Side-chain swaps in a minibinder against a Bacillota HTH luxR-type domain-containing protein

Target sequence: MKDFENCSETVLIRRARRGDIQAFGVLYGRIYKELYRFALYTMRHKQDAEDVVSETVVAAYEGIDRLKKEESFRSWIFTILANQCKKRFLRKGETEELSDELIAEEPDHASDHDVREALMLLGEDDRLIVAWSVLGGYSSEEIGKILEMNPATVRSRKSRALEQMHRILEN

Starting 72-residue binder: EKEDRIEELFDKFAELLDIFEGDPEAWPFVLDFLFRVAFRILKKKFGFDDEEDIERMLYRFYLKIYKKNNRR

Predicted starting complex, target first:
Amino acid sequence: MKDFENCSETVLIRRARRGDIQAFGVLYGRIYKELYRFALYTMRHKQDAEDVVSETVVAAYEGIDRLKKEESFRSWIFTILANQCKKRFLRKGETEELSDELIAEEPDHASDHDVREALMLLGEDDRLIVAWSVLGGYSSEEIGKILEMNPATVRSRKSRALEQMHRILEN
Amino acid sequence: EKEDRIEELFDKFAELLDIFEGDPEAWPFVLDFLFRVAFRILKKKFGFDDEEDIERMLYRFYLKIYKKNNRR
């Protein structure tokens, strides 16, 4: 009997590349909380976050044969998720400010609410940079690839955005 | 032959869901993933053009899972 709980990520990826849905399901089950939390802070809407995670995981399953050997599964699937979030932001921008002005949701935790509010005061790119760095664990190089931005620029904007958030959260 | 391959697919789904039986937070996410993948596989690889037929197959599978969970 196979024990997927103890299988290495490398073995699971190899099996998933051949279409093994059980292997992919275990990979997803290990990381779904991080994907959802990232999507929730990025999208600011529970339903949008759930939708983008669902779209991401299906796209990742269908595309896992394109995961390069030098890429980690985590970095790869978060890139897909970030791109899905970006696409939804562009559509929301065209539909307009409905979500930005009308969202008065009950906070989950007091500290989470304050951070989310501070993120909303940042510009769109800076909000994504901070959320992906802090919540997603992306390096400035990875964020630069997603946003088509020089990693040095990502680092400087991250530093400024965090300083801005620090001032907001202290006041 | 086609029916045997579909049953094998759903058996793999049931086995995966059993792995997450002790993780109620993960279970709904894994179930959602499996249903979305099943829909695509049935349509694209098995050639079912009628989405209502696909939905009926998924509903029957859901009922099997539901009965299993209620046997406690």

The site on this HTH luxR-type domain-containing protein was mostly helical. Target Ile21, Phe24, Tyr28, Val57 and Tyr61 formed a hydrophobic patch, with Gln22, Lys33, Ser54 and Glu62 offering polar partners. The binder met this surface with its first two helices and the loop between them.

The structures and binding effects described here, however plausible, were computed and not measured. Each mutant was made from, and compared with, the best binder so far, called the parent sequence. All swaps were in the binder.

With Glu15 to Phe and Arg36 to Glu, the parent sequence remained the better predicted binder. Glu15 had hydrogen-bonded to target Gln22, and Arg36 had rested on target Ser54 and Val58. The mutant could not be placed reliably. Phenylalanine's side chain cannot make that bond, but the charge reversal may also have mattered.

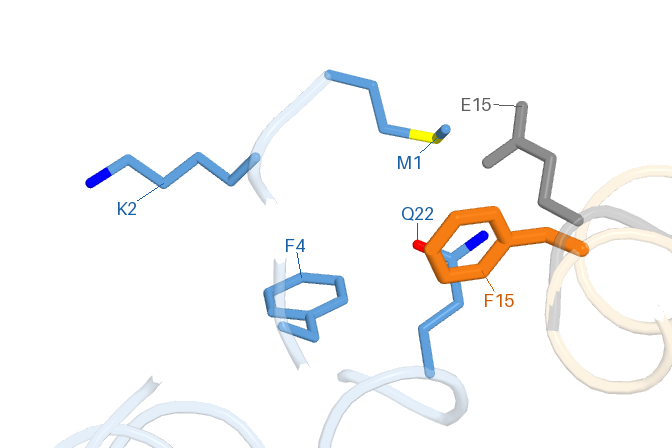
Glu15 to Phe, with the old side chain gray, the new one orange, and target residues including Met1, Phe4 and Gln22 blue. Here and below, any dashes link polar atoms that lie close in one sampled model; only those that persist from model to model count as bonds in the text.

The prediction for Leu16 to His with Arg40 to His was that binding went down. Leu16 had lain against target Gln22 and Gly25, while Arg40 had formed a salt bridge with target Glu62. No dependable pose emerged. Histidine is more polar than leucine and, unlike arginine, mostly uncharged, so either position could have suffered.

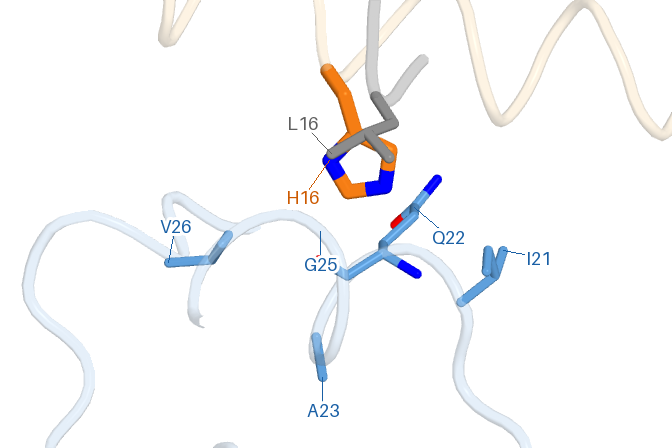
Leu16 to His near target Gln22 and Gly25.

Under Lys12 to Gln and Leu16 to Trp, predicted affinity fell. Both original residues, on the first helix, had touched target Gln22. The new contacts were uncertain, though tryptophan may have been too bulky where that helix approached target Gly25.

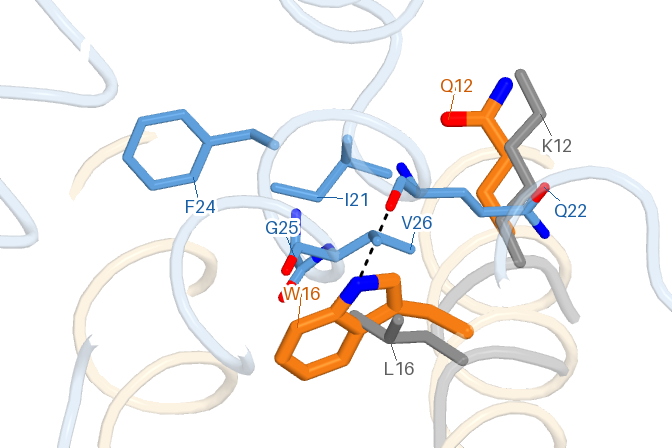
Leu16 to Trp and Lys12 to Gln beside target Ile21, Gln22 and Gly25.

What Phe13 to Val and Phe29 to Val produced was weaker predicted binding. Phe13 had covered target Ile21, and Phe29 had nestled among target Tyr28, Tyr32 and Tyr36. The mutant's position was unresolved, but short valines probably offered too little hydrophobic surface at one or both places.

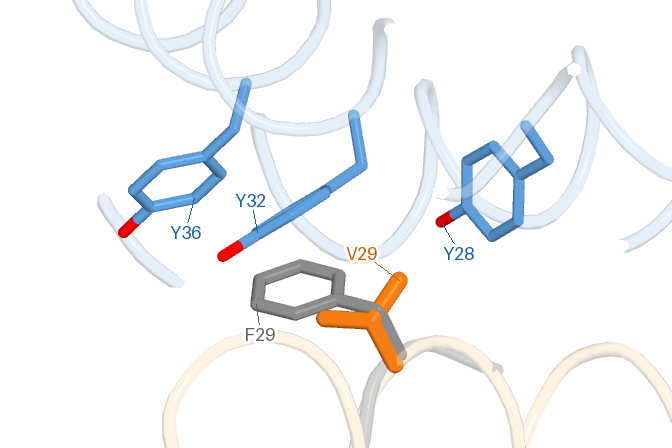
Phe29 to Val, overlaid on the parent's pose, with target Tyr28, Tyr32 and Tyr36.

The mutant with Ala26 to Trp and Arg40 to Tyr underperformed the parent sequence in modelled binding. Ala26 had sat against target Tyr32 and shared a backbone hydrogen bond with it. Crowding there, or losing the salt bridge to target Glu62, was a plausible cause, with no trustworthy structure to distinguish them.

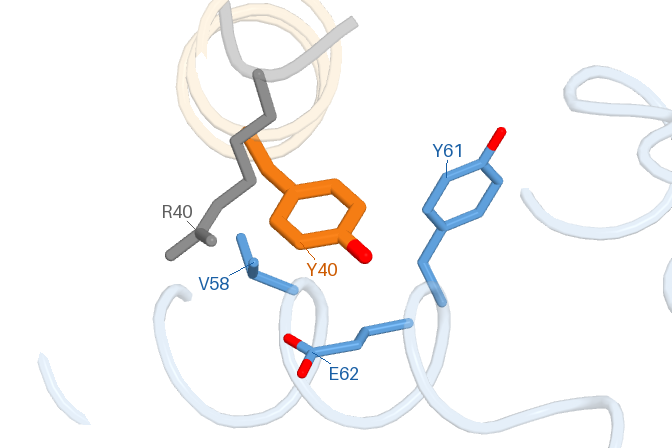
Arg40 to Tyr near target Val58, Tyr61 and Glu62.

The binder with Phe33 to Leu alone was a weaker predicted hit than the parent sequence. From the second helix, Phe33 had reached target Ile21, Phe24, Tyr28, Val57 and Tyr61. Leucine gave no settled pose, suggesting that hydrophobicity was not enough without the ring's size and shape.

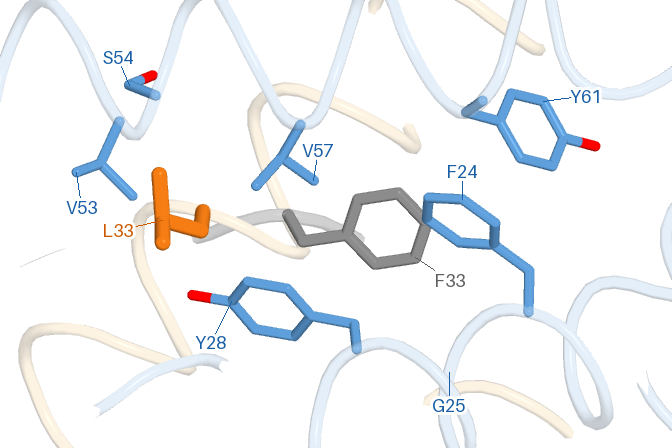
Phe33 to Leu among target Phe24, Tyr28, Val57 and Tyr61.

When Phe33 went to Asn, the parent sequence was again the better predicted binder. This mutant also lacked a reliable fit. A small polar amide would presumably fill the hydrophobic patch poorly and be costly to bury.

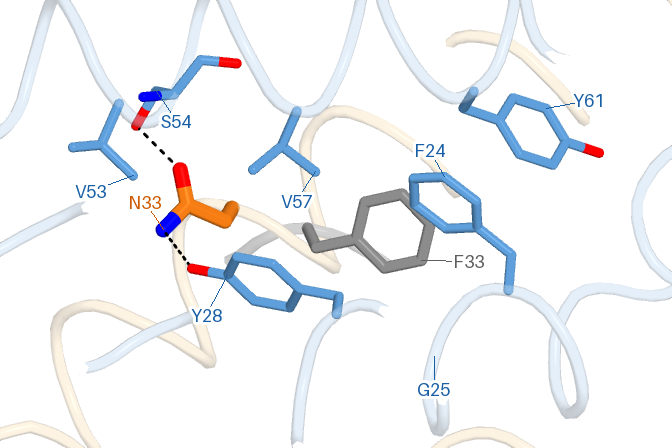
Phe33 to Asn among target Phe24, Tyr28, Val57 and Tyr61.

For Leu16 to Ile, the computed call was reduced binding. The contacts with target Gln22 and Gly25 could no longer be assigned. Because the two residues match in size, isoleucine's branching near the backbone was the likely problem.

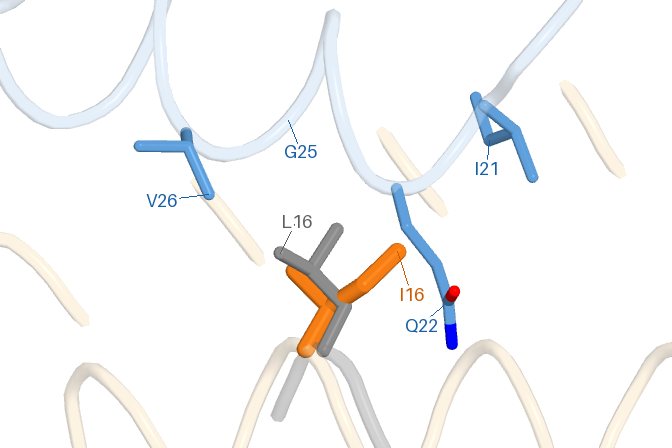
Leu16 to Ile beside target Gln22 and Gly25.

Under Phe20 to Tyr, predicted affinity went up. At the end of the first helix, Phe20 had lain across target Gly25, Val26 and Gly29. Tyrosine stayed against Gly29 and hydrogen-bonded to the target backbone at Gly25 and Val26. Glycines leave the backbone accessible, which probably suited a ring bearing a hydroxyl. Tyr20 was carried forward.

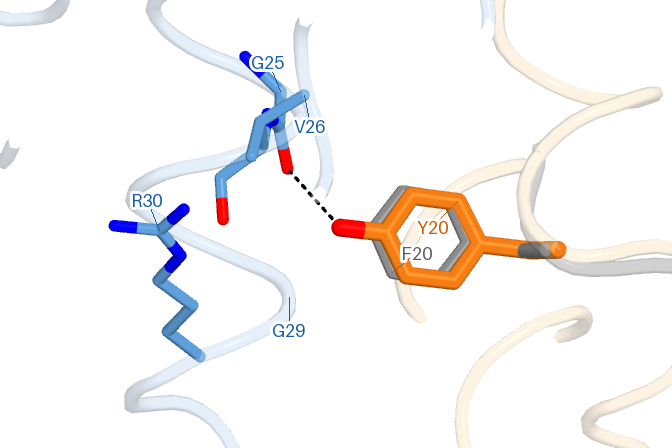
Phe20 to Tyr beside target Gly25, Val26 and Gly29.

Lys12 to Glu with Val37 to Ile produced essentially unaltered predicted binding. Glu12 kept the packing and backbone hydrogen bond with target Gln22, neither of which should require a positive charge. Ile37 retained target Ile21 and Tyr61 and also reached Val58, without evident net benefit. Neither swap was kept.

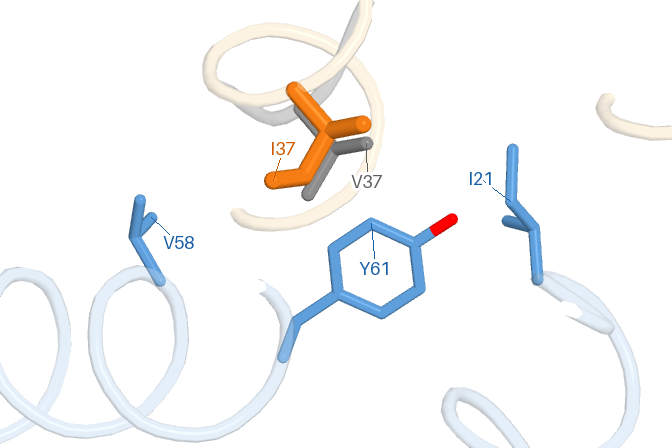
Val37 to Ile with target Ile21, Val58 and Tyr61.

The mutant with Glu25 to Val and Asp32 to Thr fell far short of the parent sequence in predicted binding. Glu25, in the loop, had made a salt bridge with target Lys33 and a backbone hydrogen bond with target Tyr32. Asp32 had hydrogen-bonded to target Ser54. The new arrangement was uncertain, and losing either carboxylate could have been responsible.

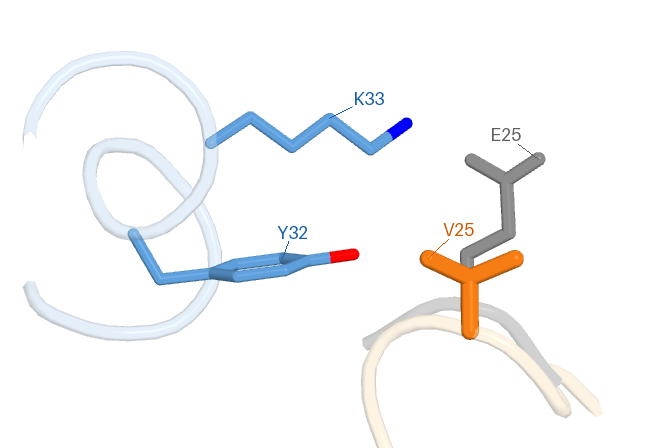
Glu25 to Val near target Tyr32 and Lys33.

The binder with Leu16 to His, now on its own, was a far weaker predicted hit than the parent sequence. No credible pose replaced leucine's fit against target Gln22 and Gly25. Taken with the isoleucine and tryptophan mutants, this suggested a spot selective for leucine's shape.

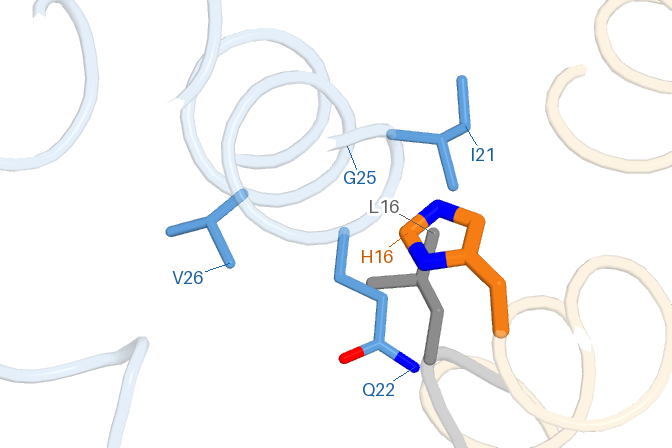
Leu16 to His with target Ile21, Gln22, Gly25 and Val26.

When Asp23 went to Tyr, the parent sequence was by far the better predicted binder. This loop residue had only grazed target Tyr32, and the mutant could not be positioned, so contacts did not explain the large loss. Aspartate may have helped shape the turn between the helices.

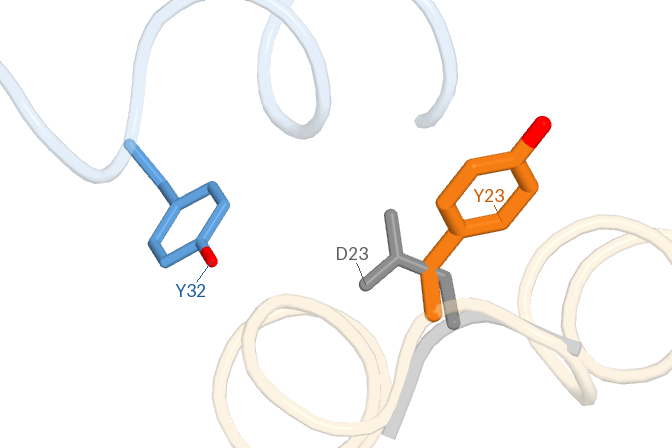
Asp23 to Tyr near target Tyr32.

The prediction for Lys12 to Glu with Phe33 to Trp was that binding dropped sharply. Phe33 had occupied the hydrophobic patch, also touching target Gly25 in this parent, whereas the mutant had no convincing placement. Glu12 had been tolerated alongside Ile37, so an oversized ring at position 33 was the likelier cause.

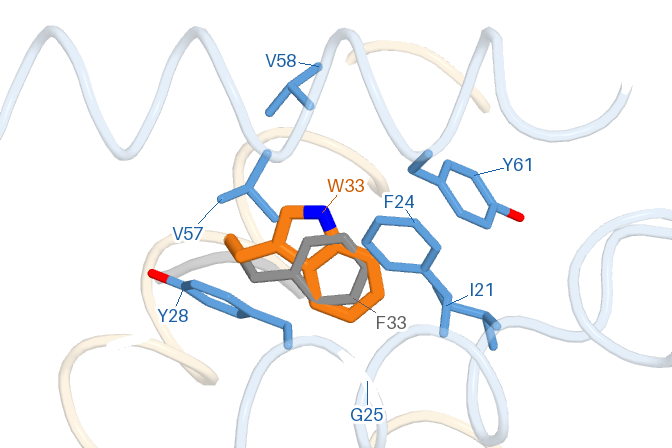
Phe33 to Trp among target Ile21, Phe24, Tyr28, Val57 and Tyr61.

Under Ile19 to Phe and Lys68 to Arg, predicted affinity rose. On the first helix, Ile19 had contacted target Phe4 and Glu5, and the larger phenylalanine reached target Met1 as well. Position 68, on the third helix, made no lasting target contact before or after. Broader coverage of the target's N-terminal loop was a plausible reason, although the swaps were not separated. Both were kept.

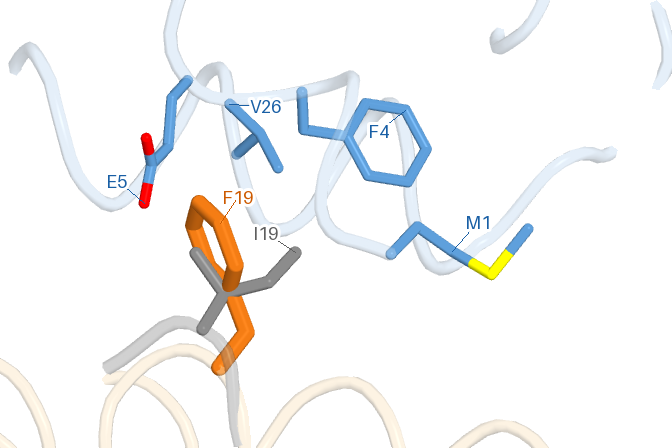
Ile19 to Phe beside target Met1, Phe4 and Glu5.

What Arg36 to Phe and Arg40 to Trp produced was much weaker predicted binding. Both arginines had leaned on target Val58, with Arg36 hydrogen-bonding to target Ser54 and Arg40 pairing with target Glu62. The mutant's contacts were unresolved, but aromatic bulk apparently could not replace flexible, charged side chains.

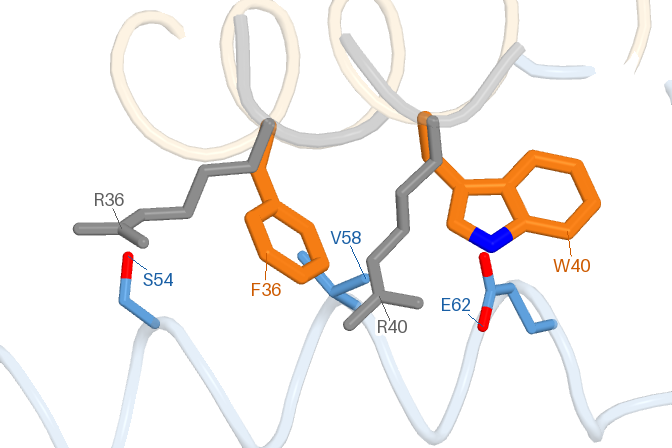
Arg36 to Phe and Arg40 to Trp, overlaid on the parent's pose, with target Ser54, Val58 and Glu62.

The mutant with Phe29 to Leu and Arg40 to Val greatly underperformed the parent sequence in modelled binding. It lacked both the ring that had met target Tyr28, Tyr32 and Tyr36 and the charge that had paired with target Glu62. No firm pose was found, and either loss might have dominated.

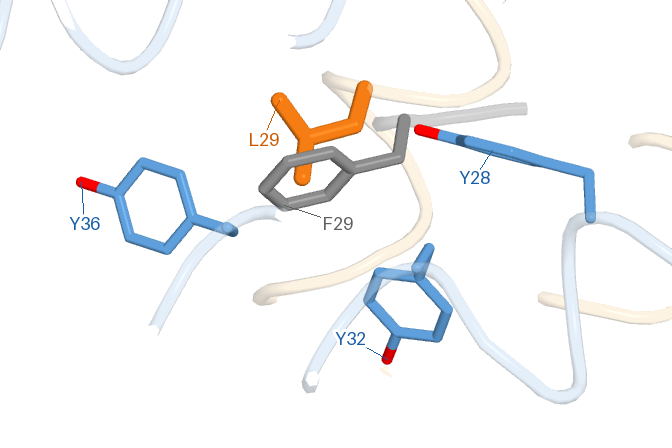
Phe29 to Leu among target Tyr28, Tyr32 and Tyr36.

The binder with Asp11 to Gln and Val30 to Ile was a stronger predicted hit than the parent sequence. Position 11, on the first helix, had no persistent target contact in either form. On the second helix, Val30 had brushed target Tyr28, and Ile30 also lightly touched target Gly25 and Gly29. Such faint contacts hardly explained the gain, though snugger packing or glutamine's greater helix preference may have helped. Both swaps were kept.

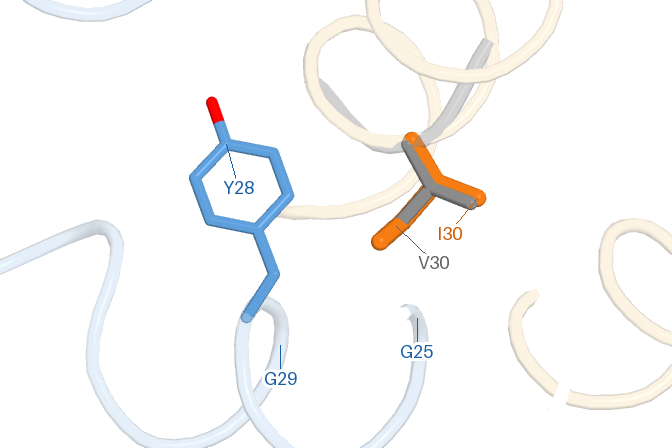
Val30 to Ile near target Gly25, Tyr28 and Gly29.

The best design combined Asp11 to Gln, Ile19 to Phe, Phe20 to Tyr, Val30 to Ile and Lys68 to Arg. It was predicted to bind far better than the starting binder, through a confidently modelled interface.

Final sequence: EKEDRIEELFQKFAELLDFYEGDPEAWPFILDFLFRVAFRILKKKFGFDDEEDIERMLYRFYLKIYKRNNRR

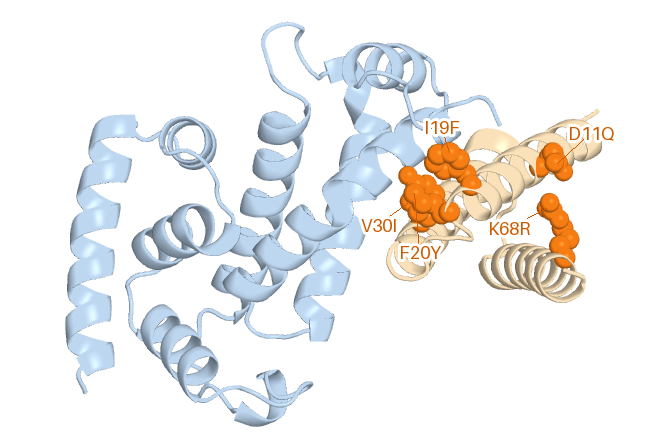
The final complex, with the target pale blue, the binder pale orange and the swapped side chains as orange spheres.

Overall, the predictions favored a binder with a closely fitted hydrophobic center: Phe33 in the target's hydrophobic patch, Leu16 against target Gln22 and Gly25, and probably Phe29 among the target's tyrosines and Phe13 on its Ile21. Beside that center they favored Tyr20, still hydrogen-bonded to the backbone of target Gly25 in the final design. Paired swaps gave less direct support to the larger hydrophobic Phe19 and Ile30, and to keeping binder Glu15, Glu25, Asp32 and Arg40 opposite target Gln22, Lys33, Ser54 and Glu62, respectively. The predictions argued against resizing Phe33, reshaping Leu16, putting tyrosine in place of loop residue Asp23, or trading the charged rim for hydrophobic side chains.